The target was an HPr family phosphocarrier protein from Planctomycetota.

Target sequence: MTADTLRQTVTITNPQGFHMRPMAAFVEAARLFPGCTVTVTRSGMVPVDGKSMLSLMGLVAVQGAEVLLEVSGPGAGEALSALVHVFHRNFDEE

Starting nanobody, numbered sequentially along the chain: QVQLVESGGGLVQAEGSLRLSCLVSGDFPRYFMLGWYRQAPGKQREFVARILFTDSTKYADSVRGRFTISKDNSKKTLYLQMGSLQPEDTAVYYCRLRTSSDYWGQGTQVTVSS

A model of the two together, with the target as the first chain:
């Protein structure tokens, strides 16, 4: 059976972009959901593994960039919601 | 390093109530999942309830409406309020913390007599 993939676009709003601090927070949260596949895509780029710090470093998403979050697997809805929360929380705190 | 210590278990009559607590000691993580699992004699450990760092909750169908999971971040404590207890709820209840690692408590016995 194929699990549905849930998607949401988030915009990088902080001046320093999606740098290592918010990136590390995202990875920590994504790893709470081991049954889920999490990918992050910047427009025009190949999707990267949202659970890999090394892969995320390749996005180079600056302020104003939009990234697509895709989550599939058991509990994907809760996982996506949590990841969006972590995104906004970290950007608001900068 | 993180340690989990459950408390609040005991003997209770059917239809009674009990509140379990789980104290999280050590470095408390910013992003986590806290939960309760239980294991009856001769059975596999089964999921009961969990609460995410966002306060989002999930319950096993068998306990929905009777049990309430909650947490107090300032006290580093996870709670399980158990109501309308039945003999089938008899088990050792375990606290679980998931971060990048997976931690389990020692368990606390809950016995529900008819």
């Amino acid at each position: 059976m194929t699990a549905d993939t849930l998607r949401q676009t988030v915009t990088i709003t902080n001046p320093q972009g999606f740098h290592m601090r918010p990136m590390a927070a995202f990875v920590e949260a994504a790893r709470l959901f081991p049954g889920c596949t999490v990918t992050v895509t910047r427009s025009g780029m190949v999707p990267v593994d949202g659970k890999s710090m090394l892969s995320l470093m390749g996005l180079v998403a600056v302020q104003g960039a939009e990234v697509l979050l895709e989550v599939s697997g058991p509990g994907a809805g809760e996982a996506l919601s949590a990841l969006v929360h972590v995104f906004h929380r970290n950007f608001d705190e900068e | 390093q993180v340690q989990l210590v459950e408390s609040g278990g005991g003997l209770v009559q059917a239809e009674g109530s009990l509140r379990l607590s789980c104290l999280v000691s050590g470095d408390f993580p910013r992003y986590f999942m806290l939960g309760w699992y239980r294991q009856a004699p001769g059975k596999q450990r089964e999921f009961v309830a969990r609460i995410l760092f966002t306060d989002s909750t999930k319950y096993a169908d068998s306990v929905r409406g009777r049990f309430t999971i909650s947490k107090d971040n300032s006290k580093k404590t996870l709670y399980l309020q158990m109501g309308s207890l039945q003999p089938e709820d008899t088990a050792v209840y375990y606290c679980r913390l998931r971060t990048s690692s997976d931690y389990w408590g020692q368990g606390t016995q809950v016995t529900v007599s008819s």

Every structure and binding verdict here came from computation, not from experiment.

The first design, Y31R+F53L, changed the binder's CDR1 and CDR2 loops. Tyr31 had rested against target Ala25, Glu28 and Val86 and hydrogen-bonded to Asn90, while Phe53 had covered target Leu32, Ala82, His85 and Val86. The calculation disfavored the pair, and the starting nanobody remained the parent. No reliable pose emerged, possibly because both rings were needed to cover this largely nonpolar helical surface.

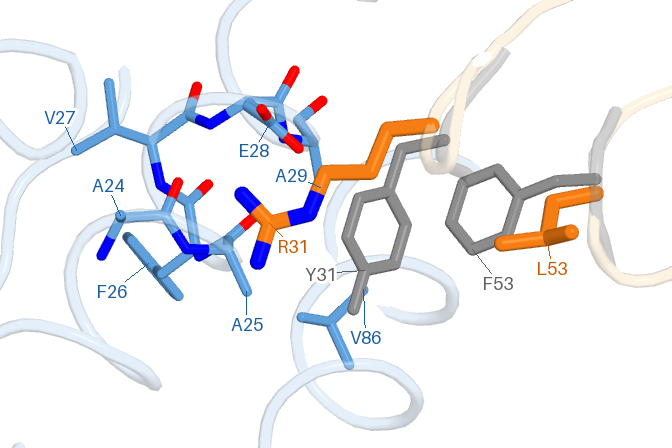
Y31R+F53L laid onto the parent's pose near target Ala25, Glu28 and Val86, with old side chains gray, new ones orange and target residues blue. These views use one predicted model apiece and draw its polar contacts as dashes; the text counts only contacts that most of the models share.

In R30M+T54Q, the outgoing Arg30 had formed a salt bridge with target Glu93, though close to the like charges of Arg21 and Arg89. Binder Thr54 had touched target His85. Predicted affinity was lower, and the binder could not be placed with confidence. Losing the salt bridge may have outweighed any relief from repulsion, but the longer glutamine could also have been responsible.

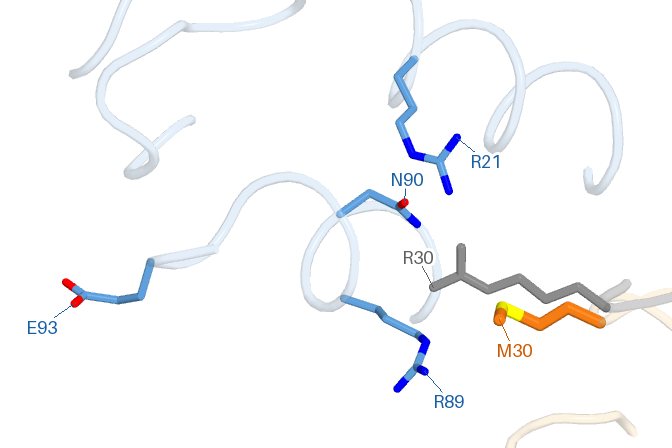
R30M with target Arg21, Arg89 and Glu93.

F53V altered only the CDR2 ring lying over target Leu32, Ala82, His85 and Val86. This design was predicted to bind worse and had no dependable pose. Valine is hydrophobic but short, so it probably could not span the patch that phenylalanine covered.

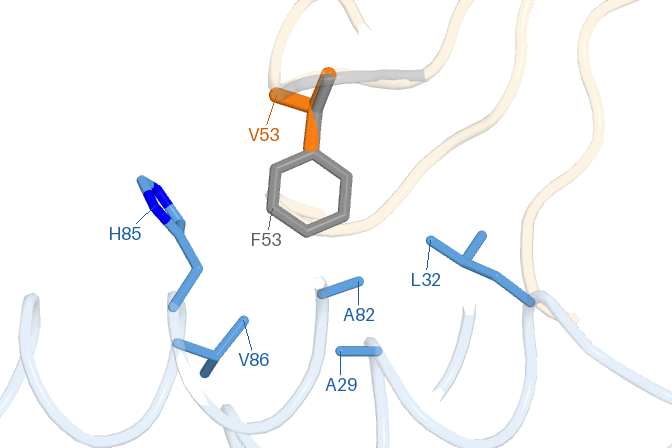
F53V laid onto the parent's pose near target Leu32, Ala82, His85 and Val86.

M33P+T99S replaced Met33 in CDR1, which lay against target Leu32 and Phe33, and Thr99 in CDR3, which grazed target Leu32. The predicted effect was negative, and the placement was uncertain. Proline was the likelier cause, since it restricts the backbone and removes a backbone hydrogen-bond donor.

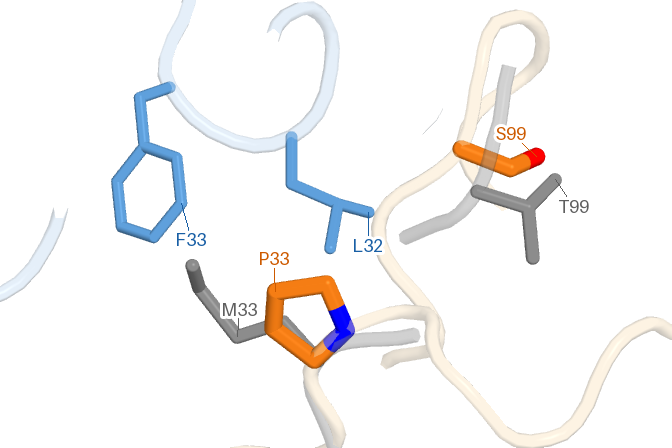
M33P+T99S laid onto the parent's pose beside target Leu32 and Phe33.

Both swaps in R98K+S101G fell in CDR3, where Arg98 had leaned on target Pro34 and Ser101 had made no lasting contact. The calculation favored this design, which became the parent. Lys98 only brushed target Arg31 and Leu32, and Gly101 formed no stable contact, so the contacts did not explain the gain.

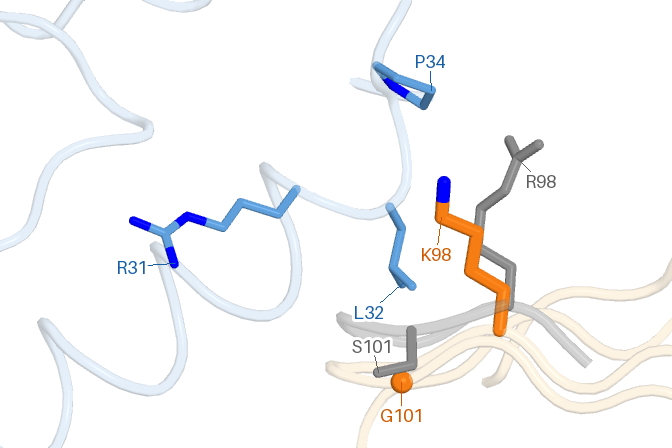
R98K+S101G with target Arg31, Leu32 and Pro34.

R50K+L52Y changed two CDR2 residues: Arg50, salt-bridged to target Glu78, and Leu52, set against target Phe33 and Glu78. Predicted affinity fell, and the parent was kept. Lys50 did not hold the target, and Tyr52 retained only Phe33. Binder Lys58 took over the bridge to Glu78, but Ser56 lost its hydrogen bond there, and Met33 lost target Leu32. A replacement charge pair apparently did not make up for the disturbed fit.

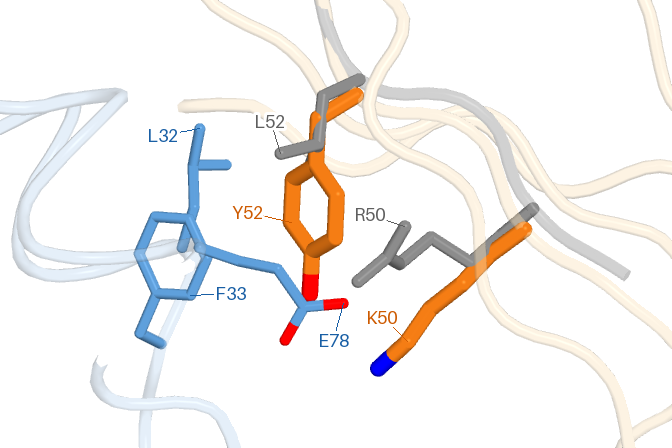
R50K+L52Y with target Leu32, Phe33 and Glu78.

R50H+K98R again replaced the arginine bridging to target Glu78, and reversed the swap at Lys98, which skimmed target Arg31 and Leu32. The predicted effect was positive, and both swaps were carried forward. His50 lay against Glu78 and hydrogen-bonded to it, while Arg98 settled onto target Leu32 and Pro34. These closer fits may have offset losses elsewhere, as binder Arg30 released target Arg89 and Glu93, and Thr54 left target Ala82. Neither swap could be credited alone.

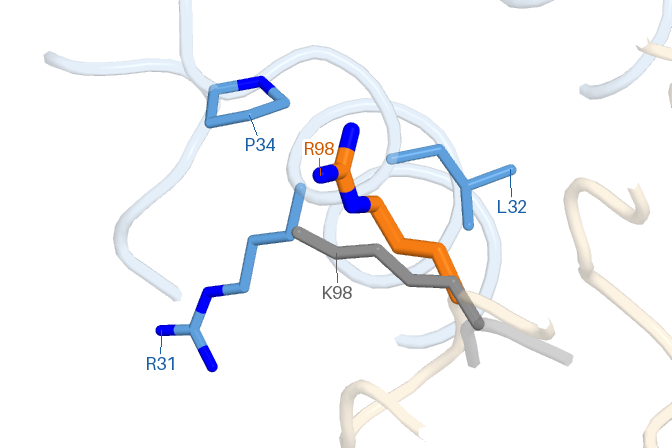
K98R with target Arg31, Leu32 and Pro34.

F32H+F53Y made two binder rings more polar. Phe32 had only marginal contact with target Leu32, whereas Phe53 sat against target Leu32 and Val86 in this parent. The design was strongly disfavored by the calculation and yielded no credible pose. The added hydroxyl may have suited the nonpolar patch poorly, or histidine may have unsettled CDR1.

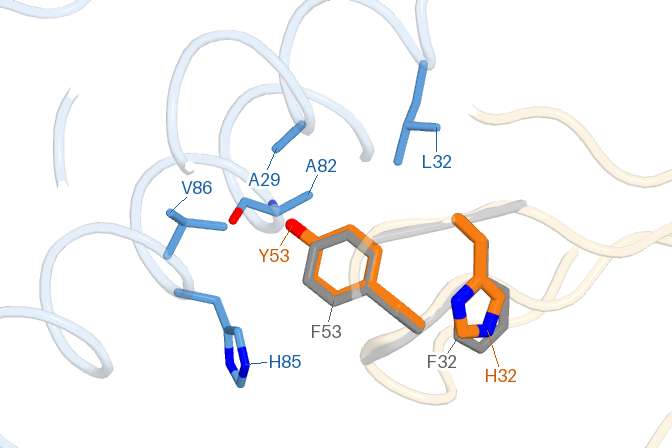
F32H+F53Y laid onto the parent's pose near target Leu32, Ala82, His85 and Val86.

M33I was a single swap at a binder methionine that now touched only target Phe33. The design was predicted to bind better and became the parent. Ile33 reached both target Leu32 and Phe33. Binder Phe53 regained target Ala82 and His85, and Arg30 recovered its bridge to Glu93, although Arg98 lost Leu32. Isoleucine is less flexible than methionine but leaves the backbone free to hydrogen-bond, unlike proline, and it probably seated the binder more snugly.

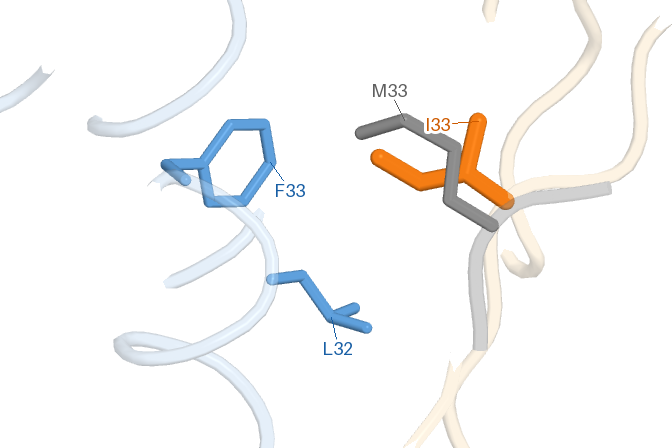
M33I with target Leu32 and Phe33.

In H50L+T99V, aliphatic side chains replaced His50, which was hydrogen-bonded to target Glu78, and Thr99, which lightly touched target Glu28 and Leu32. Predicted affinity was far lower, with no trustworthy pose. Leucine cannot hydrogen-bond to a carboxylate, making it a plausible cause, though the valine's effect was not separated.

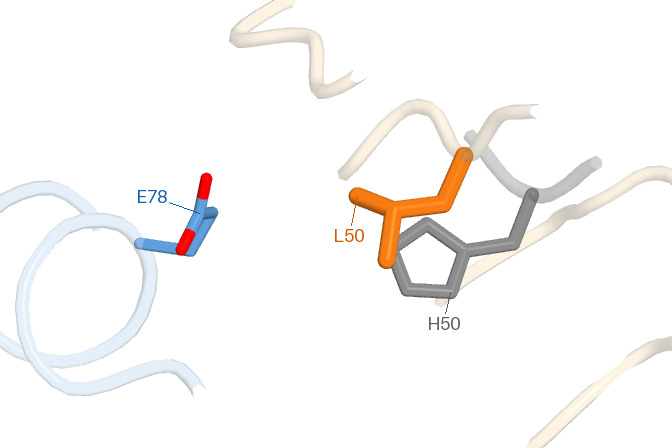
H50L with target Glu78.

T99S, now alone, removed a methyl group from the threonine at the fringe of target Glu28 and Leu32. Predicted affinity was essentially unchanged, and the parent kept Thr99. Ser99 still grazed Leu32. The methyl seemed to matter little, which supported proline as the cause of the M33P+T99S result, albeit on a different parent.

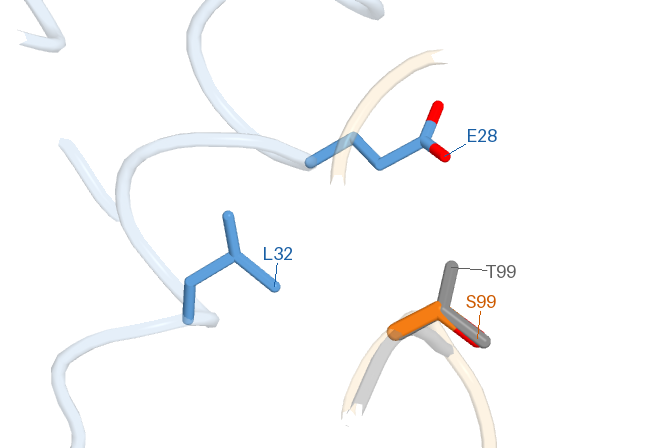
T99S with target Glu28 and Leu32.

F32L+F53L exchanged two binder phenylalanines for leucines. Phe32 had just reached target Leu32, and Phe53 had spanned target Leu32, Ala82, His85 and Val86. The design was predicted to bind much worse, and its position on the target was unresolved. As with F53V, hydrophobicity without the broad ring appeared insufficient, although the swap at position 32 may have added to the loss.

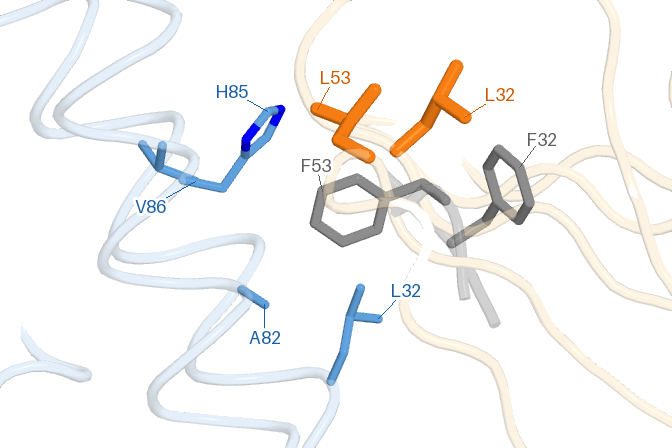
F32L+F53L with target Leu32, Ala82, His85 and Val86.

S100R+D102T changed two CDR3 residues, neither of which had consistently touched the target. Predicted affinity was higher, and this design became the parent. Arg100 formed a salt bridge with target Glu28, while Thr102 stayed out of steady contact. Binder Arg98 gained a hydrogen bond to the backbone of target Arg31 and returned to Leu32. The new bridge was a likely contributor, but removing the aspartate may also have helped the loop approach Glu28.

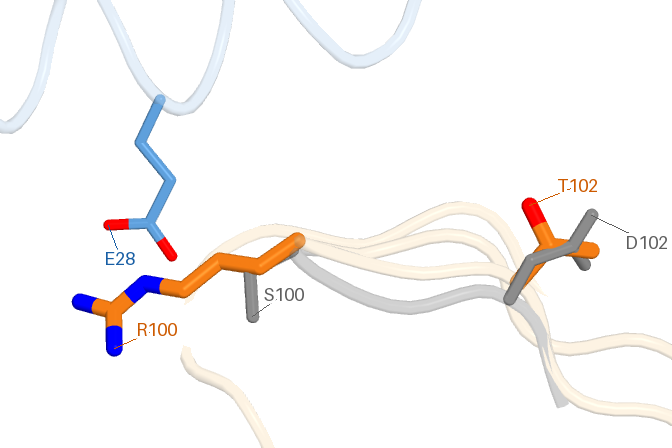
S100R+D102T with target Glu28.

L52E+R98T replaced Leu52, which adjoined target Phe33 and Glu78, and Arg98. That arginine had hydrogen-bonded to the backbone of target Arg31 and Leu32 and lain against Leu32 and Pro34. The predicted effect was strongly negative, and no convincing pose was found. Glutamate would put a like charge beside Glu78, and threonine was probably too short to reach the target backbone, so either could have been responsible.

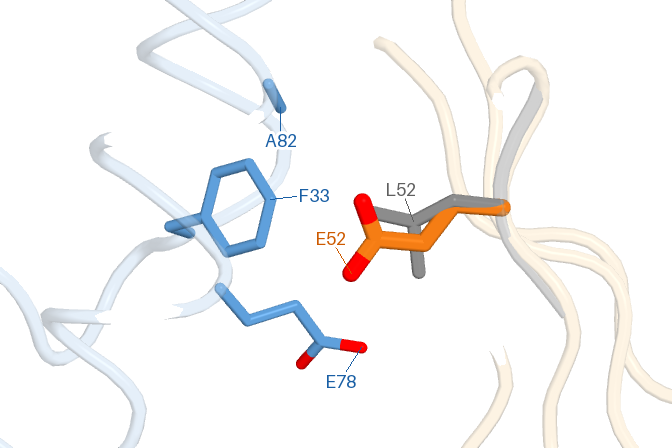
L52E laid onto the parent's pose near target Phe33, Glu78 and Ala82.

R30W+R98Q removed two binder arginines, the one bridging to target Glu93 and the one holding the backbone of target Arg31 and Leu32. The calculation disfavored the design. Trp30 rested on target Val86 and Arg89, and Gln98 kept only Leu32. Binder Tyr31 and Ser56 gained hydrogen bonds to target Glu28 and Glu78, respectively, but Tyr31 lost Val86 and Phe53 lost Leu32. The new contacts apparently did not repay the loss of the arginines' polar bonds and the looser central packing.

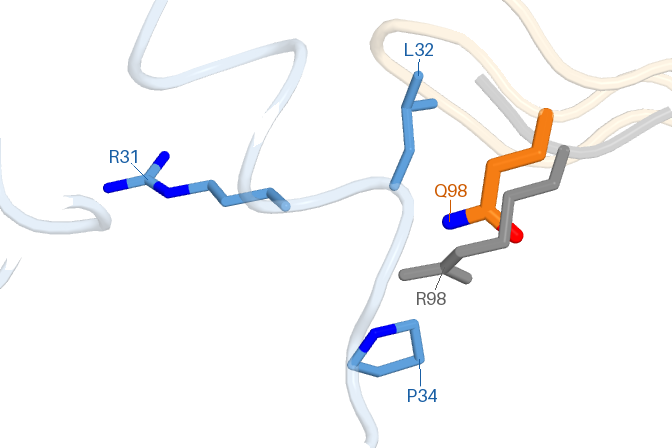
R98Q with target Arg31, Leu32 and Pro34.

Y31K+K58H replaced Tyr31, which contacted target Ala25, Glu28 and Val86 and hydrogen-bonded to Asn90, and Lys58, which only skirted target Glu78. Predicted affinity dropped sharply, and the pose could not be established. Tyr31 had much more contact to lose, and the result echoed Y31R+F53L. A positive charge near Glu28 seemed a poor substitute for the ring, although position 31 was never changed alone.

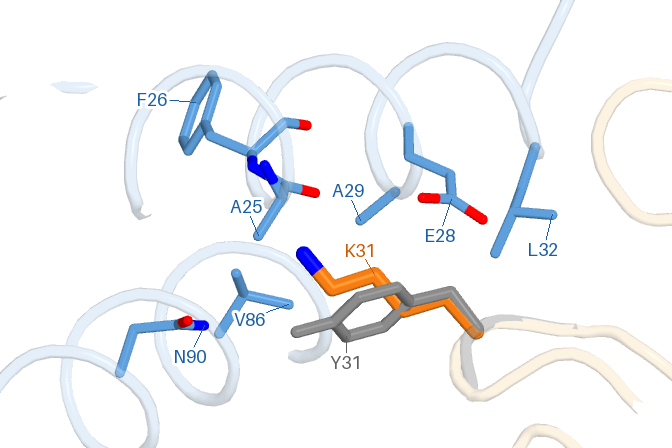
Y31K laid onto the parent's pose near target Ala25, Glu28, Val86 and Asn90.

The best design overall carried M33I+R50H+S100R+S101G+D102T, with Arg98 restored. It was predicted to bind far better than the starting nanobody, although its modelled interface was only moderately confident.

Final sequence: QVQLVESGGGLVQAEGSLRLSCLVSGDFPRYFILGWYRQAPGKQREFVAHILFTDSTKYADSVRGRFTISKDNSKKTLYLQMGSLQPEDTAVYYCRLRTRGTYWGQGTQVTVSS

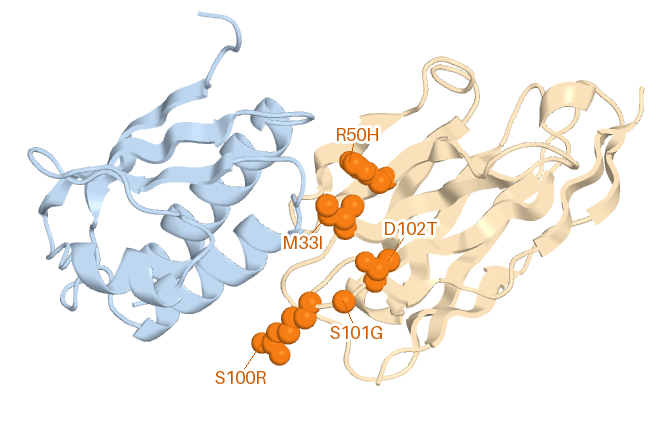
The final complex, with the target pale blue, the binder pale orange and side chains differing from the start shown as orange spheres.

Overall, the predictions favored a close-fitting hydrophobic center over target Leu32, Phe33 and Val86. The clearest evidence, from single swaps, supported phenylalanine at binder position 53 and isoleucine at 33. Favored designs also kept Tyr31, whose ring covered target Ala25, Glu28 and Val86 and whose hydrogen bond reached Asn90, along with Leu52 beside target Phe33 and Thr54 against His85.

Around this center, the predictions favored polar partners for the target's glutamates: binder His50 for Glu78, Arg100 for Glu28 and Arg30 for Glu93. A long basic side chain suited position 98, where arginine reached the backbone of target Arg31 and Leu32, while position 99 accepted threonine or serine. The calculation disfavored designs with a smaller or more polar residue at 53, a replaced Phe32, a positive charge at 31, proline at 33, lysine or leucine at 50, glutamate or tyrosine at 52, or an uncharged residue at 30 or 98. Most of these cautions came from paired swaps, so they were less certain for any single position.